The target is a bacteriohemerythrin from an uncultured Cellulosilyticum species, a member of a family of helical, non-heme iron proteins.

Target sequence: MIQWKESYRIGVDIIDEQHKKLFDLAEEAEEMLELPEHSDKFDEIVEIVNELRDYVKYHFAEEEKILFEIQYSKFFKHKVAHNDFVDYIYKLDMDEIDRHQNDKILELLRALNDWLVEHVLVEDRQWSEVYKTKM

The starting design was a 68-residue minibinder: SRTERLYKEFLASYFKEKGLTEAQARKAVAIFLKAYAENSDDKDDADAVKYASDNIDQLMADVQAIIQ

The two are predicted to dock like this:
Amino acid sequence: MIQWKESYRIGVDIIDEQHKKLFDLAEEAEEMLELPEHSDKFDEIVEIVNELRDYVKYHFAEEEKILFEIQYSKFFKHKVAHNDFVDYIYKLDMDEIDRHQNDKILELLRALNDWLVEHVLVEDRQWSEVYKTKM
Amino acid sequence: SRTERLYKEFLASYFKEKGLTEAQARKAVAIFLKAYAENSDDKDDADAVKYASDNIDQLMADVQAIIQ
Repeated sequence: MIQWKESYRIGVDIIDEQHKKLFDLAEEAEEMLELPEHSDKFDEIVEIVNELRDYVKYHFAEEEKILFEIQYSKFFKHKVAHNDFVDYIYKLDMDEIDRHQNDKILELLRALNDWLVEHVLVEDRQWSEVYKTKM
Repeated sequence: SRTERLYKEFLASYFKEKGLTEAQARKAVAIFLKAYAENSDDKDDADAVKYASDNIDQLMADVQAIIQ
């Protein structure tokens, strides 16, 4: 079950709130799985996916500006990882999601959760320690 | 390379947000991309990442000199 946990905070308030928003959007998508399997929830799924796409791009852009300004040594690696995830989310086949709604939503949520948790707890926590020394 | 393209796009947006004109931003981006290309292997960006990090203050100073 996807959920925001306070232990995910890295100590940079604006980024912590953006991370929370991403998990909140993933929870909203997970809630769609509680609807009957045969119910048509495509419009709701599309709306959530589009919101995730927009917010992920916004959040990564905000984070990358911080990393550039503090001269983070792994900026390029971080930027590439961000781009790879954006590519994944934007390449989701909405026709396939429409045909296999519960299966594709579950697949998306697992990928999103795994990526977000690892990225936040490993990659983002690492740069947040550098940020604190320079601020 | 893909990393170089992504870096160029980031830099262009970043310098425009800082108030540089399009022409100034193009020159600033060129300074950073030259440093990247001189310190990058097409299959491994690790040296370019370290170089940019170690030299970011000088690269930013070069940009400041251009926007004079």

The site on the target comprised two helical stretches, Glu62 to Glu69 and Phe75 to Asp84, and the loop between them. It presented Phe68, Phe75 and Phe76 amid mostly charged and polar side chains. None of these binders was made or assayed; structures and outcomes alike were computed.

## Candidate 1: Tyr7 to phenylalanine

With phenylalanine in place of the binder's Tyr7, predicted engagement of the target intensified greatly. The tyrosine, in helix 1, had rested against the target's Phe75 and Phe76, and the new ring reached Phe68 as well. Shedding the hydroxyl probably suited this nonpolar patch, although the pose also shifted, bringing the binder's Tyr14 and Glu17 against the target's Lys65. This candidate became the running best.

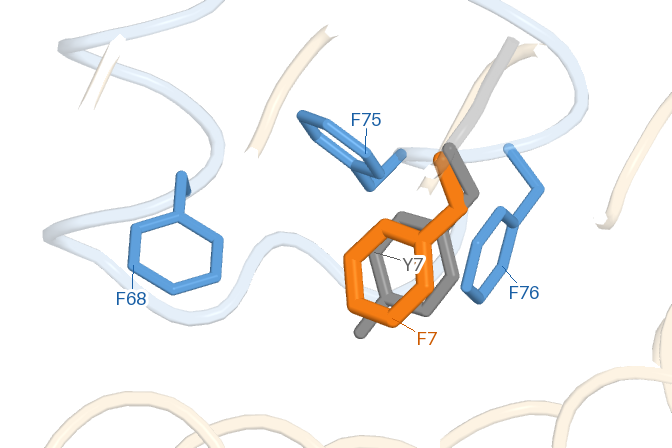
Phenylalanine (orange) in place of Tyr7 (gray), with the target's Phe68, Phe75 and Phe76 in blue. Dashes in these pictures mark polar contacts in a single prediction; the discussion ignores those that don't recur across predictions.

## Candidate 2: Tyr14 to valine

Valine in place of Tyr14 sent predicted binding sharply downward. From helix 1, the tyrosine had lain against the target's Lys65, Phe68 and Glu69 and hydrogen-bonded to that glutamate. The variant could not be placed reliably, so I could only infer that valine lacked the reach and the hydroxyl to do the same.

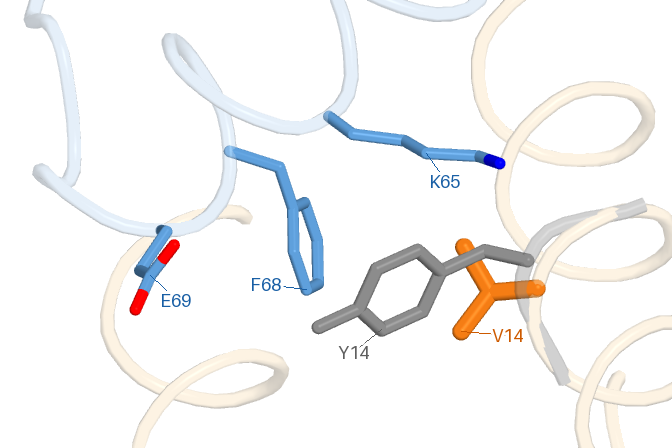
Valine in place of Tyr14, with the target's Lys65, Phe68 and Glu69.

## Candidate 3: Leu11 to isoleucine

Isoleucine in place of Leu11 seemed strongly unfavorable to modelled binding. Both isomers touched the target's Phe68, so the contacts did not explain the drop. Branching next to the backbone may have fitted helix 1 less comfortably.

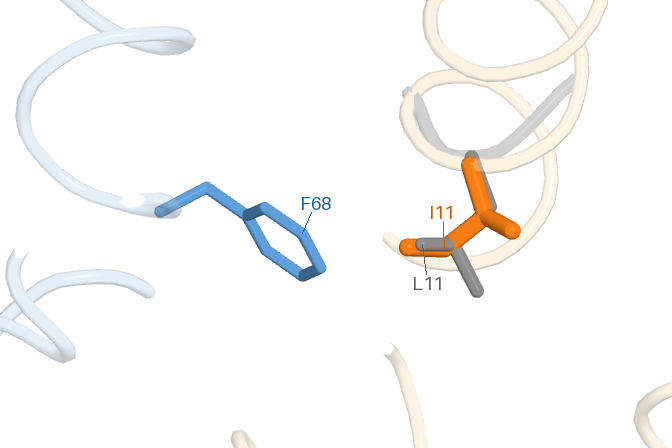
Isoleucine in place of Leu11, beside the target's Phe68.

## Candidate 4: Ile31 to valine

Judged against the running best, the predicted hold with valine in place of Ile31 was neither firmer nor looser. Either side chain, in helix 2, only grazed the target's Gln71, so there was apparently little to lose. The swap was not kept.

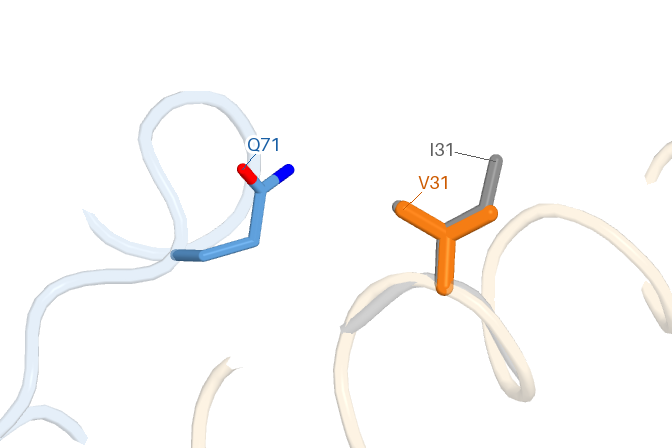
Valine in place of Ile31, near the target's Gln71.

## Candidate 5: Phe7 to valine

The calculation placed valine in place of Phe7 far below the running best. Valine still met the target's Phe76 but no longer Phe68 or Phe75, and presumably was too short to span the patch. The binder's Leu6 also left the target's Lys79, and its Tyr36 lost both packing against the target's Tyr72 and a hydrogen bond to the Ser73 backbone.

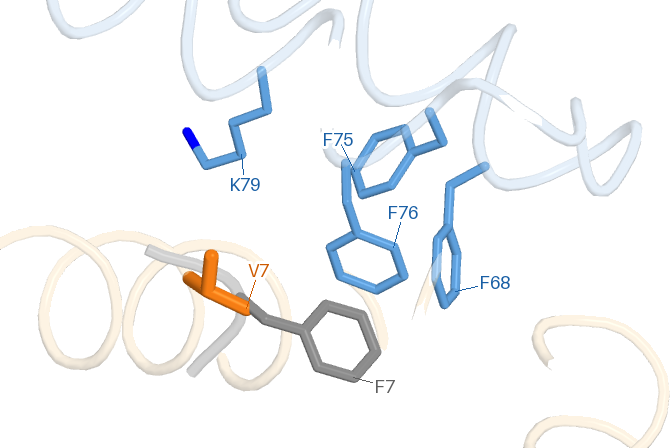
Valine in place of Phe7, with the target's Phe68, Phe75, Phe76 and Lys79.

## Candidate 6: Glu17 to aspartate

Predicted engagement waned with aspartate in place of Glu17. The glutamate, in helix 1, had formed a salt bridge with the target's Lys65 despite the like charge of Glu62 nearby. Aspartate, with the same charge but one methylene fewer, made no lasting contact, which suggested that reach mattered. The pose moved too, and the binder's Arg2 traded the target's Asp84 for Asp87.

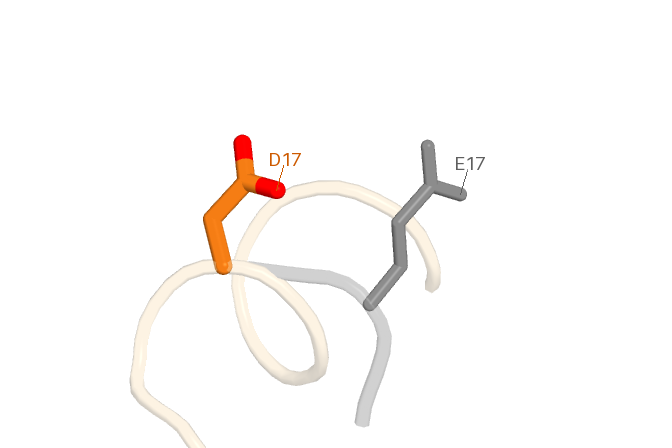
Aspartate in place of Glu17, with the old binder laid onto the new pose and no target residue near enough to draw.

## Candidate 7: Phe32 to valine

For valine in place of Phe32, the direction of computed binding was steeply downward. The ring had extended from helix 2 to the target's Phe68, Gln71, Phe75 and Phe76, whereas valine held none of them steadily. The binder shifted, perhaps in response to the gap, and its Lys18 lost a salt bridge to the target's Glu69.

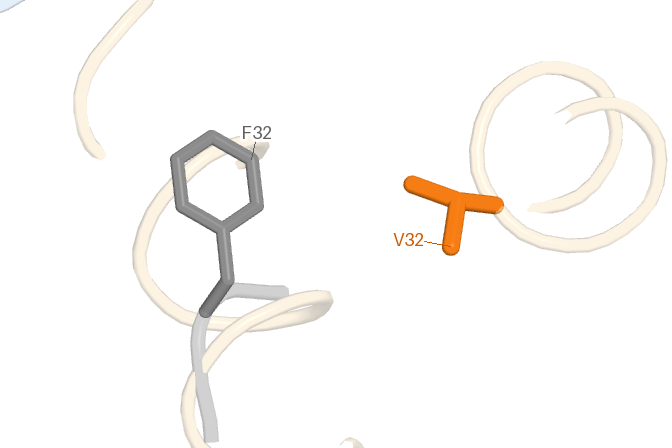
Valine in place of Phe32, with the old binder superposed on the new pose and no target residue close enough to show.

## Candidate 8: Asn39 to leucine

Leucine in place of Asn39 appeared highly unfavorable to predicted binding. The asparagine, in helix 2, had merely brushed the target's Ser73, and the variant had no trustworthy pose, leaving the size of the loss unexplained. A nonpolar side chain may have been ill suited beside this polar loop.

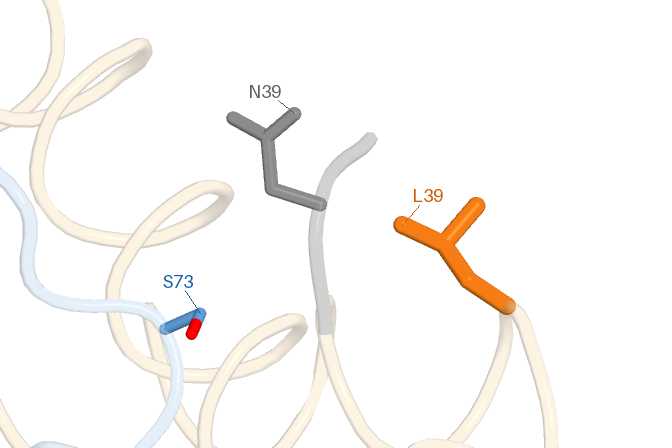
Leucine in place of Asn39, laid onto the earlier pose, with the target's Ser73.

## Candidate 9: Ile31 to tyrosine

With tyrosine in place of Ile31, the modelled hold was about as firm as that of the running best. The larger side chain settled against the target's Gln71, which isoleucine had only skimmed, but the added contact brought no evident benefit. Isoleucine stayed.

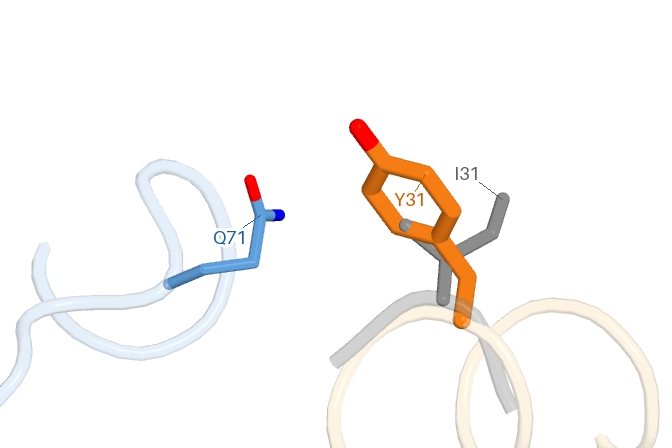
Tyrosine in place of Ile31, with the target's Gln71.

## Candidate 10: Arg2 to leucine

Leucine in place of Arg2 ranked far below the running best in predicted binding. The arginine, early in helix 1, had made a salt bridge to the target's Asp84, which an uncharged side chain cannot do. That loss was a plausible cause, though the variant's pose was too uncertain to confirm it.

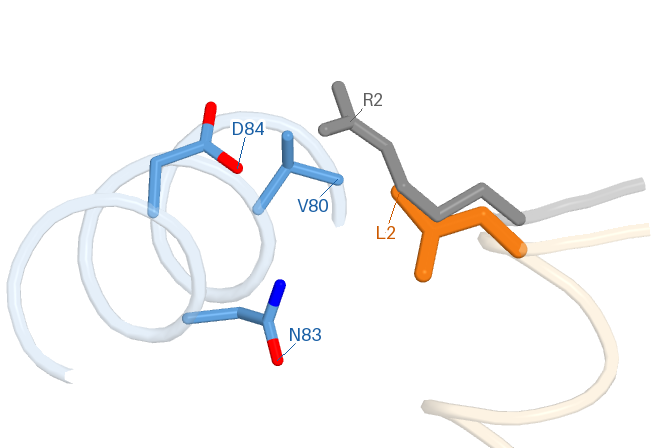
Leucine in place of Arg2, with the target's Val80, Asn83 and Asp84.

## Candidate 11: Asp42 to glutamate

Computed engagement fell away sharply with glutamate in place of Asp42. The aspartate sat in a binder loop, in glancing contact with the target's Lys77. The swap preserved the charge, yet no dependable pose emerged, and the contacts offered no explanation. Possibly the shorter side chain helped shape the loop.

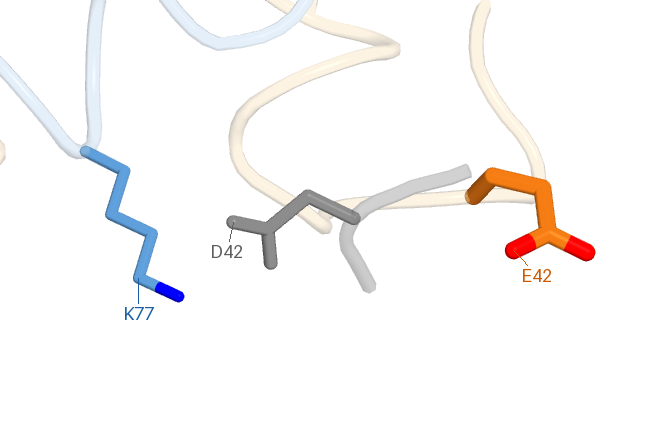
Glutamate in place of Asp42, laid onto the earlier pose, with the target's Lys77.

## Candidate 12: Phe32 to glutamine

Glutamine in place of Phe32 drove expected binding far downward. It kept contact with the target's Phe68 and Gln71 but lost Phe75 and Phe76, while the binder's Tyr36 and Ser40 lost their hydrogen bonds to the target's Ser73 backbone. Taken with the valine result, this suggested that the position needed both bulk and a nonpolar face.

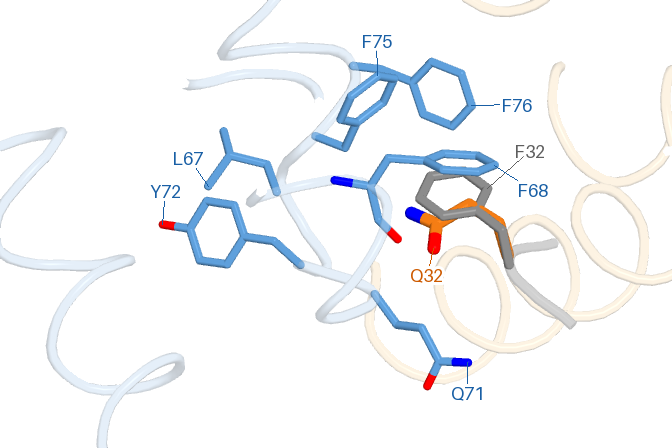
Glutamine in place of Phe32, with target residues including Phe68, Gln71, Phe75 and Phe76.

## Candidate 13: Tyr14 to leucine

Leucine in place of Tyr14 looked very unfavorable to predicted binding. It still lay against the target's Lys65 and Phe68, but the packing and hydrogen bond with Glu69 disappeared, as did the salt bridge from the binder's Lys18 to that residue. Since valine had also fared badly, aliphatic packing was probably no substitute for the ring and its hydroxyl.

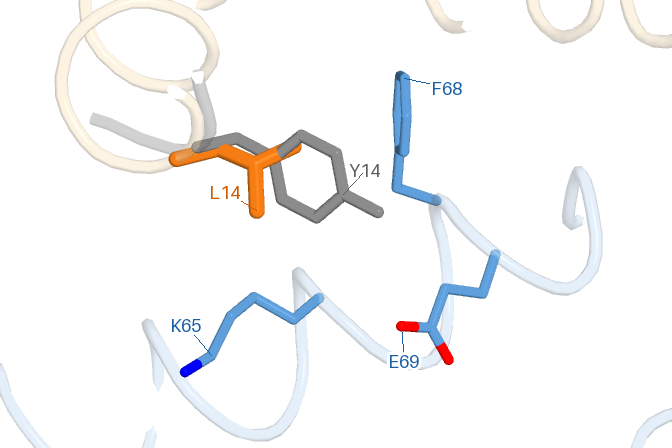
Leucine in place of Tyr14, with the target's Lys65, Phe68 and Glu69.

## Candidate 14: Phe7 to methionine

Against the running best, methionine in place of Phe7 gave a much looser predicted hold. Like valine, it retained the target's Phe76 and lost Phe68 and Phe75. The pose shifted, taking the binder's Thr3 off the target's Phe76 and its Leu6 off Lys79 and Val80. A flexible nonpolar chain apparently could not replace a broad, flat ring.

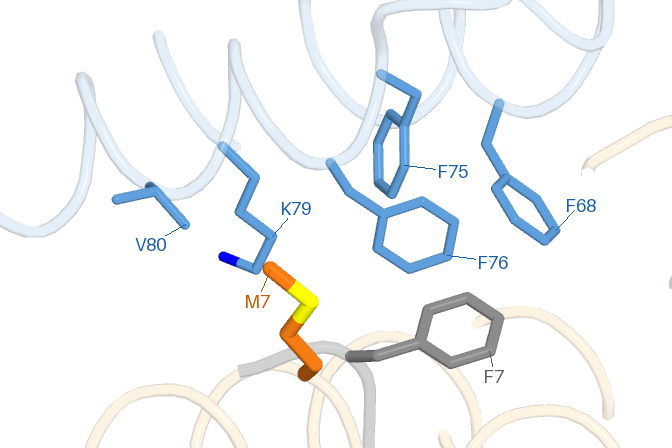
Methionine in place of Phe7, with the target's Phe68, Phe75, Phe76, Lys79 and Val80.

## Candidate 15: Ala52 to methionine

Methionine in place of Ala52 came out above the running best in predicted binding. In that design the alanine, in helix 3, had no persistent contact, whereas methionine reached the target's Phe76. The extra nonpolar packing presumably outweighed the packing lost between the binder's Glu17 and the target's Lys65, and between the binder's Tyr36 and the target's Tyr72. This candidate became the running best.

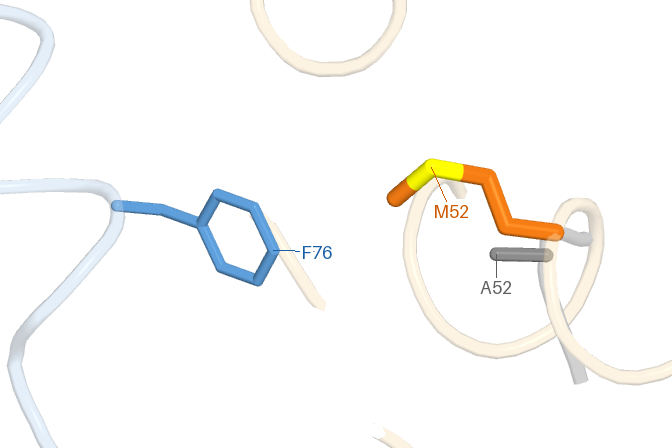
Methionine in place of Ala52, with the target's Phe76.

## Candidate 16: Ala35 to isoleucine

Modelled engagement waned severely with isoleucine in place of Ala35. The alanine, in helix 2, had sat against the target's Gln71. A larger, branched side chain may have crowded that contact, but without a reliable pose for the variant this remained conjecture. Alanine stayed.

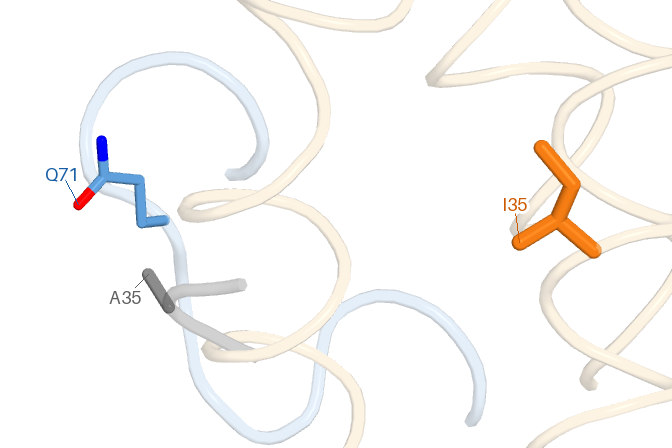
Isoleucine in place of Ala35, laid onto the earlier pose, with the target's Gln71.

## The overall best

The best design carried phenylalanine in place of Tyr7 and methionine in place of Ala52. Its interface was modelled with confidence, and its predicted binding ranked far above that of the start.

Final sequence: SRTERLFKEFLASYFKEKGLTEAQARKAVAIFLKAYAENSDDKDDADAVKYMSDNIDQLMADVQAIIQ

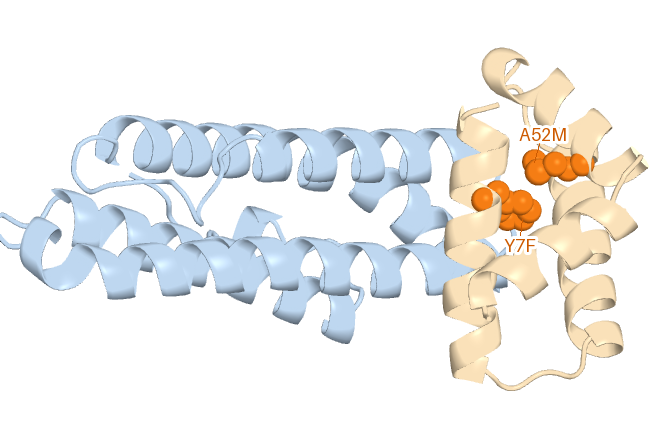
The whole final complex, with the target pale blue, the binder pale orange, and the changed side chains, Phe7 and Met52, as orange spheres.

## What the target wanted

Above all, the predictions favored broad nonpolar coverage of the target's Phe68, Phe75 and Phe76. At binder position 7, phenylalanine outdid tyrosine, valine and methionine, and at 32 it outdid valine and glutamine. Leucine was preferred to isoleucine at 11, and methionine to alanine at 52. The binder's Phe10, Tyr36 and Val49 also covered this patch, though they were never varied.

Around that core, the predictions favored polar side chains long enough to meet their partners: the binder's Tyr14 for the target's Glu69, its Glu17 for Lys65, and its Arg2 for Asp84. Binder position 31 tolerated both a smaller and a larger residue.

The predictions argued against replacing the rings at binder positions 7, 14 and 32 with nonaromatic side chains, shortening Glu17, removing the charge of Arg2 or adding bulk at Ala35. They also favored keeping the binder's Asn39 and Asp42, where faint contact with the target was no guarantee that a swap would be harmless.